Student: A proline sits right after a cysteine at the start of a helix in our target, a glutaredoxin domain-containing protein from Chloroflexota.

The target sequence is MINETLEPIIMYKSTTCPHSWSVERWLKSKNINTTFINIDKEPGARAVVQSLNNGYASVPTLIFPDGTQLTEPSFRQLRHKLGIQSPTLSQRLKGLFGR

The starting minibinder is SLIKELKAILAGSEPDEMPQFLNFMREQAKKDKAKTIAILRLVLKWARREHRKNRRKFEKSRSSSARRYYLKQSNRYREWARQLEALIREVAQ

A model of the two together, with the target as the first chain:
């Protein structure tokens, strides 16, 4: 029996981190189930991120339902982790220029 | 518009994908040299603007994460501008 309830990704972010803004926007645009925790607002969250990242409060830090982690990820890493296939750059350019 | 969509594609690409873009535009130049140069100059203007914008944000940022991000973006667009300039010179020959 397949479990239809999906555990959310947990994403630690900060108010002043543009990388966090970028990843949050992307996740929302893809309707990916994510709980966002702002380390500047949520008590204890900064210490949690520091414990995950060898003392550094590095954001964004994402914890996936399988327990694995990505810290300061690229969109390529995110797509790979989530199994999202996307057109190659060549395919996107051909589409735009009418090929 | 074509330029708006092209900028979105490039902004969403990885830094190591620029050679693929340059090769694509090199092939487009074989079909229409003048149009390709015009497109490349608009993209170059955009890349220079993005470089300056990110450099200024880097200079104003106090957070280490914001500074790392804006510096990386500034360097990315500076390198892209250099490569676009070189391609425009190549195509114009």
């Amino acid at each position: 029996m397949i479990n239809e309830t999906l555990e959310p990704i947990i994403m630690y972010k900060s108010t002043t981190c543009p990388h966090s803004w970028s990843v949050e926007r992307w996740l929302k645009s893809k309707n990916i189930n994510t709980t966002f925790i702002n380390i500047d607002k949520e008590p204890g969250a900064r210490a949690v991120v520091q414990s995950l990242n060898n003392g550094y409060a590095s954001v964004p830090t994402l914890i996936f339902p399988d327990g694995t982690q990505l810290t300061e990820p690229s969109f390529r890493q995110l797509r790979h982790k989530l199994g999202i296939q996307s057109p190659t750059l060549s395919q996107r350019l051909k589409g735009l220029f009418g090929r | 518009s074509l330029i708006k969509e092209l900028k979105a594609i490039l902004a969403g690409s990885e830094p190591d994908e620029m050679p693929q873009f340059l090769n694509f535009m090199r092939e487009q130049a074989k079909k229409d040299k003048a149009k390709t140069i015009a497109i490349l100059r608009l993209v170059l203007k955009w890349a220079r603007r993005e470089h300056r914008k990110n450099r200024r944000k880097f200079e104003k940022s106090r957070s280490s994460s914001a500074r790392r991000y804006y510096l990386k973006q500034s360097n990315r667009y500076r390198e892209w501008a250099r490569q676009l300039e070189a391609l425009i010179r190549e195509v114009a020959q």

How do they meet?

Tutor: That proline, target Pro18, lies against binder helix 4, while binder helices 1 and 2 meet the target's C-terminal helix. Every structure and binding outcome here is computed, and none is measured.

Student: Binder Glu14 lies against target Arg76 and hydrogen-bonds to its backbone, while binder Lys31 is near target Arg99. Would p.Glu14Gln/p.Lys31Arg hold more firmly?

Tutor: No, less firmly in the prediction, so the baseline stays. Gln14 keeps the packing without the hydrogen bond, and Arg31 only grazes the target. The missing bond may matter, but the mutations aren't separated.

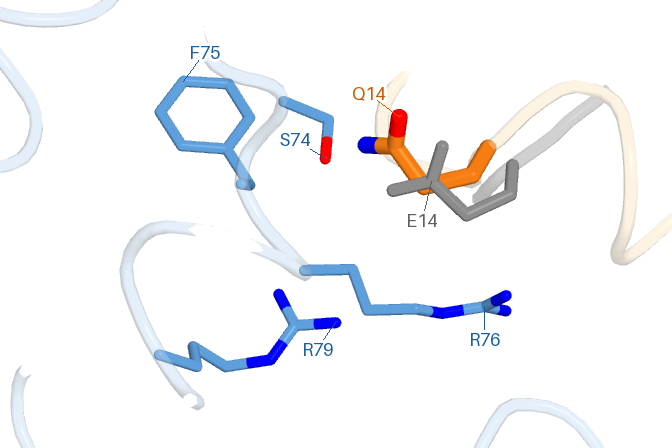
The p.Glu14Gln site near target Arg76, with the old side chain gray, the new one orange and target residues blue. In every panel, a dashed line is a polar contact in that particular model; a bond that most other predictions lack is treated as absent in the text.

Student: Binder Phe24 rests on target Leu93, Lys94 and Phe97, and binder Ser65 just brushes target Cys17. Where does p.Phe24Val/p.Ser65Tyr stand?

Tutor: Ahead in predicted binding, and it becomes the baseline. Val24 still meets Leu93 and Phe97. Tyr65 reaches target Ser14, Cys17 and Val59 and hydrogen-bonds to the backbone of target Ala57. Filling that space plausibly helps, though either mutation could contribute.

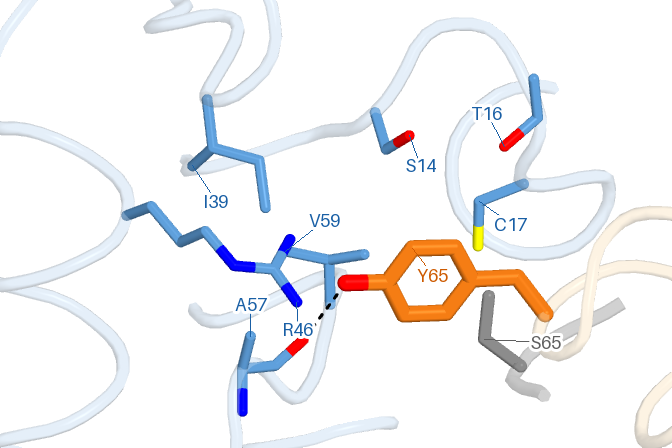
The p.Ser65Tyr site with target Ser14, Cys17, Ala57 and Val59.

Student: Binder Glu14 still bonds to target Arg76. Is p.Glu14Met better, worse or a tie?

Tutor: Worse, as modelled. Methionine touches target Ser74 and Arg76 but loses the backbone bond, suggesting that packing cannot replace a polar partner here.

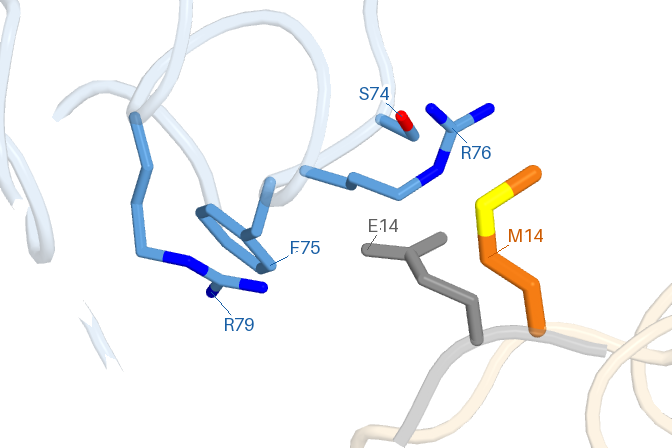
The p.Glu14Met site with target Ser74 and Arg76.

Student: Binder Ile9 contacts target Leu89, Arg92 and Leu93. Would p.Ile9Glu tighten the hold?

Tutor: Yes, the predicted hold is firmer, and this is the new baseline. Glu9 still lies against Arg92 and Leu93 and adds a salt bridge to Arg92. Glutamate probably suits this edge because its carbons pack while its tip pairs with the charge.

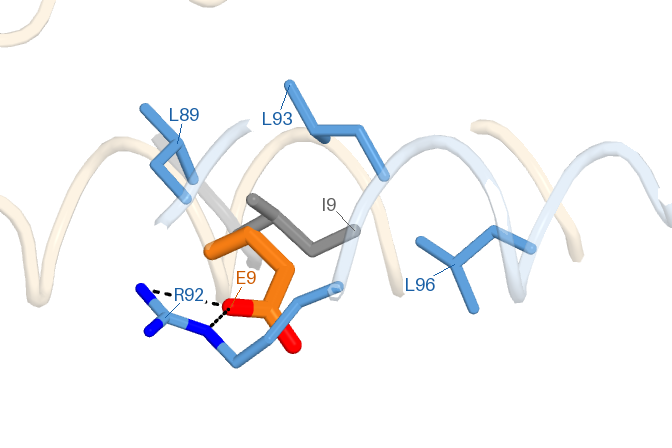
The p.Ile9Glu site with target Leu89, Arg92 and Leu93.

Student: Binder Tyr65 sits by target Cys17, bonded to target Ala57, and binder Ala66 touches target Pro18. How does p.Tyr65Phe/p.Ala66Val compare?

Tutor: Far behind the baseline in the prediction. Phe65, lacking the hydroxyl, loses tyrosine's contacts and only skims target Glu72. Val66 still touches Pro18, but binder Ser63 loses its hydrogen bonds to target Thr16. Either mutation might be disturbing this patch.

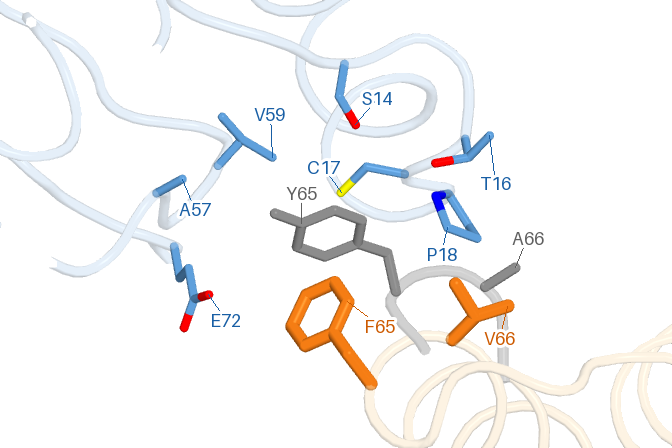
The p.Tyr65Phe/p.Ala66Val sites with target Thr16, Cys17, Pro18 and Glu72.

Student: Binder Glu9 pairs with target Arg92, while binder Ser64 has no lasting contact. How would you tag p.Glu9Ile/p.Ser64Glu?

Tutor: Worse, by prediction. Ile9 packs without the salt bridge, and Glu64 finds no steady partner. Losing the charge pair is the likelier cause.

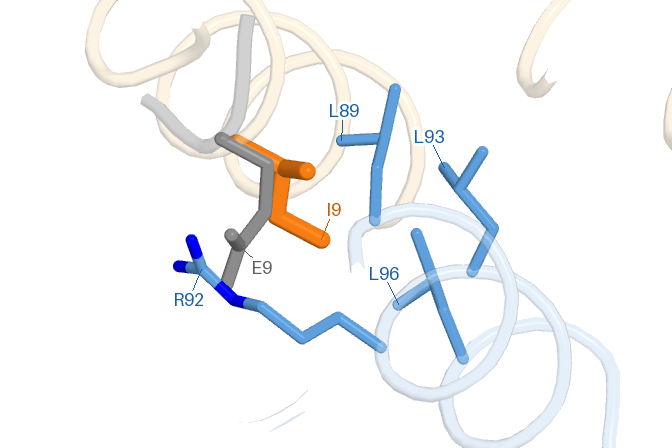
The p.Glu9Ile site with target Arg92 and Leu93.

Student: Would p.Glu9Ile/p.Pro15Phe hold more firmly? It changes that same Arg92 partner, plus binder Pro15, which has no stable target contact.

Tutor: No, the modelled hold is far weaker. Ile9 touches target Arg92 and Leu96 with no salt bridge, and Phe15 stays unengaged. Contacts don't explain the larger drop, though proline may help shape the start of binder helix 2.

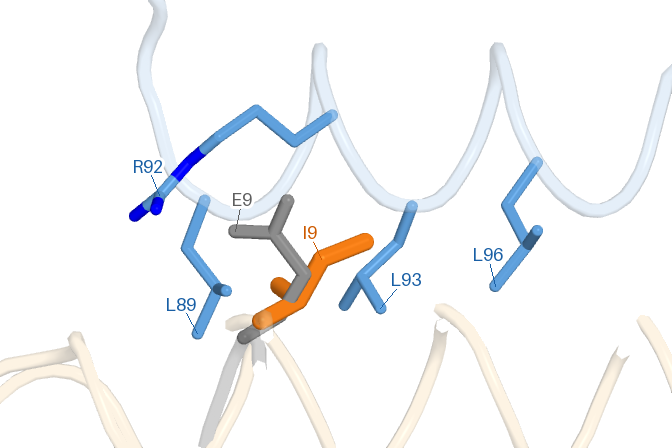
The p.Glu9Ile site with target Arg92 and Leu96.

Student: Where does p.Tyr65Trp stand, replacing the binder ring that meets target Ser14, Cys17, Ala57 and Val59?

Tutor: Far behind in predicted binding. Tryptophan keeps the packing but loses the Ala57 bond, and binder Ser63 loses part of its hold on target Thr16. Tyrosine's size and hydroxyl both seem to fit here.

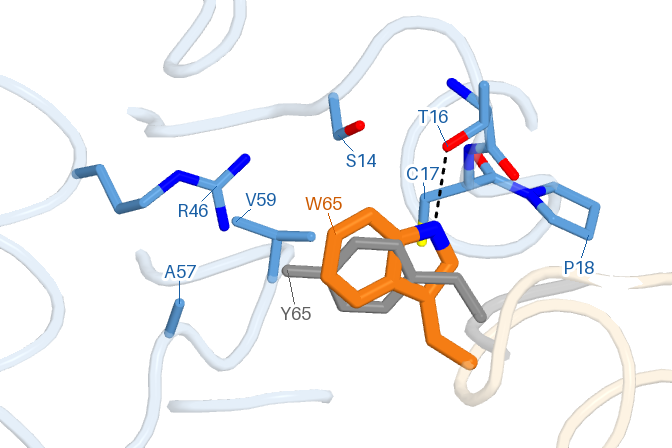
The p.Tyr65Trp site with target Ser14, Cys17, Ala57 and Val59.

Student: And the tag for p.Ala66Val alone, where the binder's alanine touches target Pro18?

Tutor: Far worse, as computed. Valine still touches Pro18, but binder Ser63 comes away from target Thr16, perhaps because the branched side chain props the surfaces apart. Since valine alone does this, the earlier pair cannot tell us what Phe65 costs.

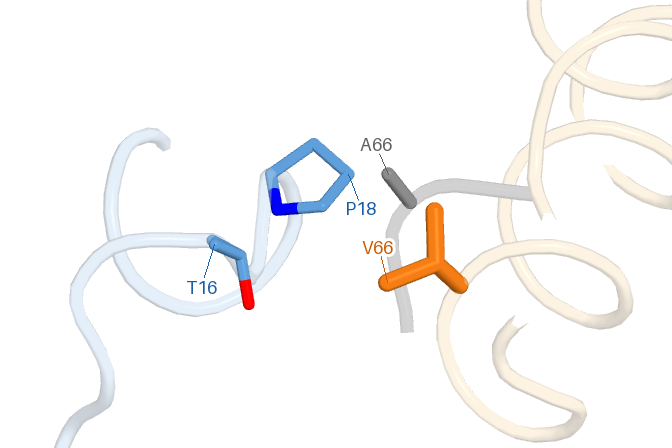
The p.Ala66Val site with target Thr16 and Pro18.

Student: With Glu9 now in the binder, would p.Glu14Met hold more firmly than the glutamate bonded to target Arg76?

Tutor: No, far less firmly in the prediction. Met14 now lies on target Leu89, and binder Asp16 also loses its salt bridge to Arg76. Glu14 may hold this whole loop in position.

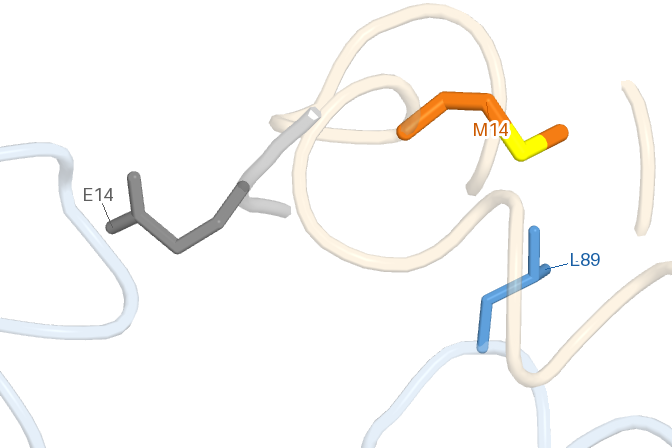
The p.Glu14Met site with target Leu89, the old binder overlaid on the new pose.

Student: Binder Leu2 nestles against target Leu96 and Phe97. Where does p.Leu2Glu fall?

Tutor: Far behind the baseline, as modelled. Glu2 keeps only the Phe97 contact. Unlike Glu9, it gains no salt bridge, so its charge probably sits poorly on this greasy surface.

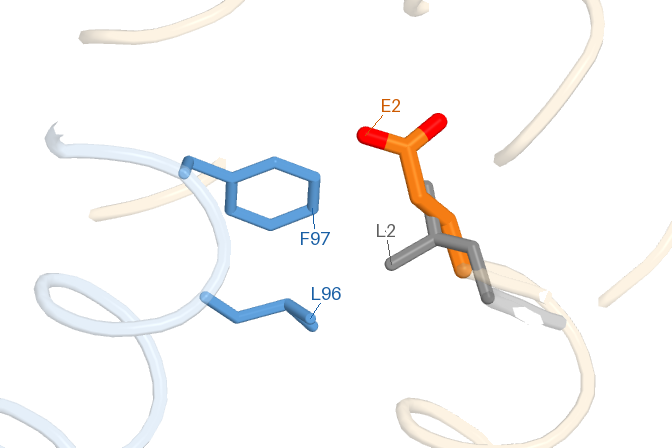
The p.Leu2Glu site with target Leu96 and Phe97.

Student: Binder Tyr70 leans on target Pro18. Better, worse or tie for p.Tyr70Leu?

Tutor: Far worse in the prediction. Leucine still touches Pro18 and new contacts appear elsewhere, including binder Lys57 on target Trp21, but binder Ser63 lets go of target Thr16. Aromatic rings pack well against proline, so this one may set how the helix sits.

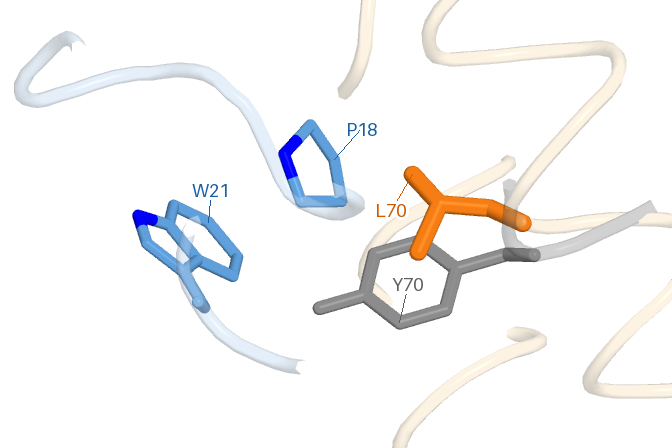
The p.Tyr70Leu site with target Pro18 and Trp21.

Student: Binder Val24 now touches target Ser90, Leu93, Lys94 and Phe97. Would p.Val24Tyr grip more firmly?

Tutor: No, the predicted grip is weaker. Tyrosine keeps all but Ser90, while binder Glu9 leaves target Leu93 and binder Gln28 leaves target Phe97. A large ring may crowd its neighbors, which also fits the earlier replacement of Phe24.

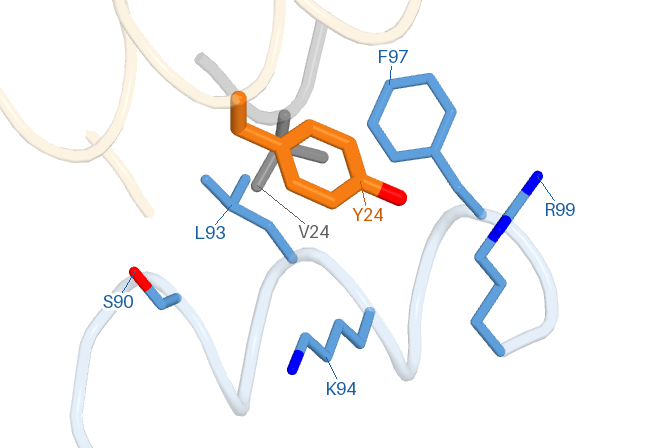
The p.Val24Tyr site with target Ser90, Leu93, Lys94 and Phe97.

Student: Binder Gln28 rests on target Phe97, and binder Tyr70 on target Pro18. Where does p.Gln28Ala/p.Tyr70Phe stand?

Tutor: Far behind in the prediction. The complex has no reliable modelled arrangement, so contacts can't explain the drop, and neither mutation can be singled out.

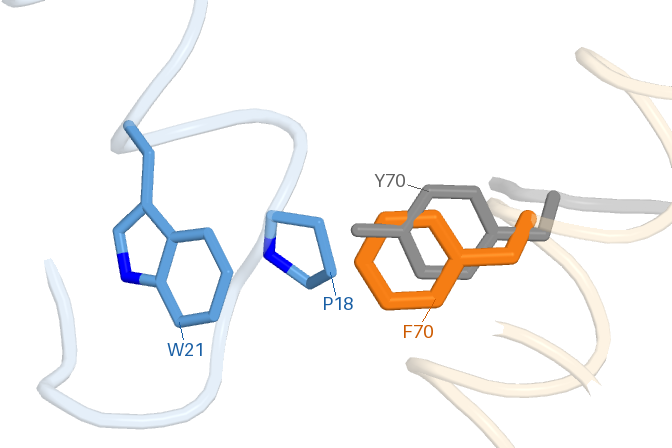
The p.Tyr70Phe site with target Pro18 and Trp21.

Student: Binder Glu17 touches target Leu89, and binder Lys31 is only just in reach of target Arg99. What tag does p.Glu17Arg/p.Lys31Glu get?

Tutor: Far worse, as computed. Glu31 gains a salt bridge to Arg99, but Arg17, still on Leu89, comes close to target Arg76, and binder helix 1 rearranges its contacts. Repulsion between the arginines may outweigh the new bridge.

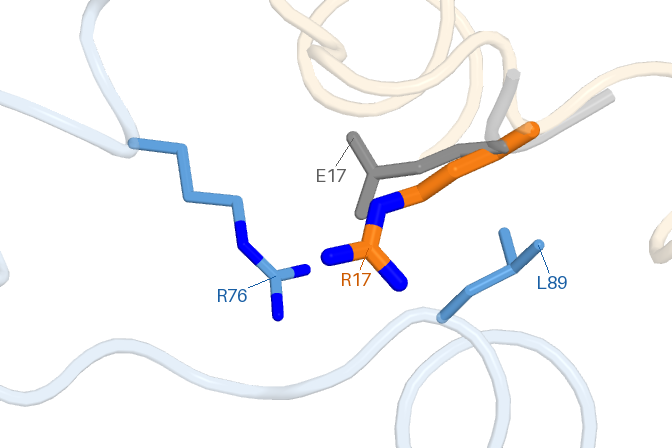
The p.Glu17Arg site with target Arg76 and Leu89.

Student: Would p.Glu14Ala, trimming the binder side chain bonded to target Arg76, hold more firmly?

Tutor: No, far less firmly by prediction. Alanine makes no lasting target contact. Every replacement here loses the backbone bond, which suggests that it matters.

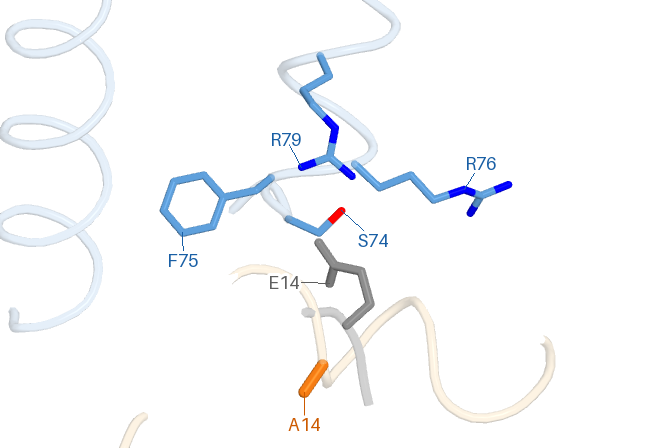
The p.Glu14Ala site with target Ser74, Phe75 and Arg76.

Student: Which design comes out best overall?

Tutor: The one carrying p.Ile9Glu/p.Phe24Val/p.Ser65Tyr. It is predicted to bind far better than the start, with a confidently modelled interface.

Its sequence is SLIKELKAELAGSEPDEMPQFLNVMREQAKKDKAKTIAILRLVLKWARREHRKNRRKFEKSRSSYARRYYLKQSNRYREWARQLEALIREVAQ

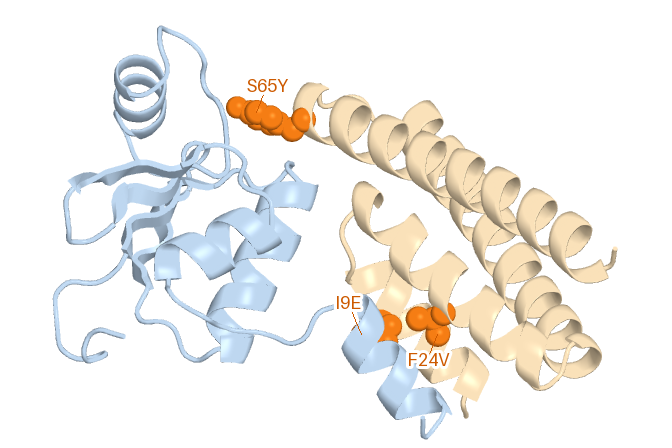
The final complex, with the target pale blue, the binder pale orange and side chains that differ from the start as orange spheres.

Student: So what does this target want from a binder?

Tutor: Along the target's Leu93, Leu96 and Phe97, the predictions favor nonpolar packing, including binder Leu2 and a compact Val24. They favor acids beside the target's arginines, with binder Glu9 at Arg92 and binder Glu14 and Asp16 at Arg76. Around target Cys17 and Pro18, they favor binder Tyr65 reaching the backbone of target Ala57, a small Ala66, Tyr70 against the proline, and Ser63 bonded to target Thr16. They disfavor extra bulk at binder positions 24 and 66, tryptophan at 65, an acid at 2, replacing Glu14, and probably a positive charge near target Arg76.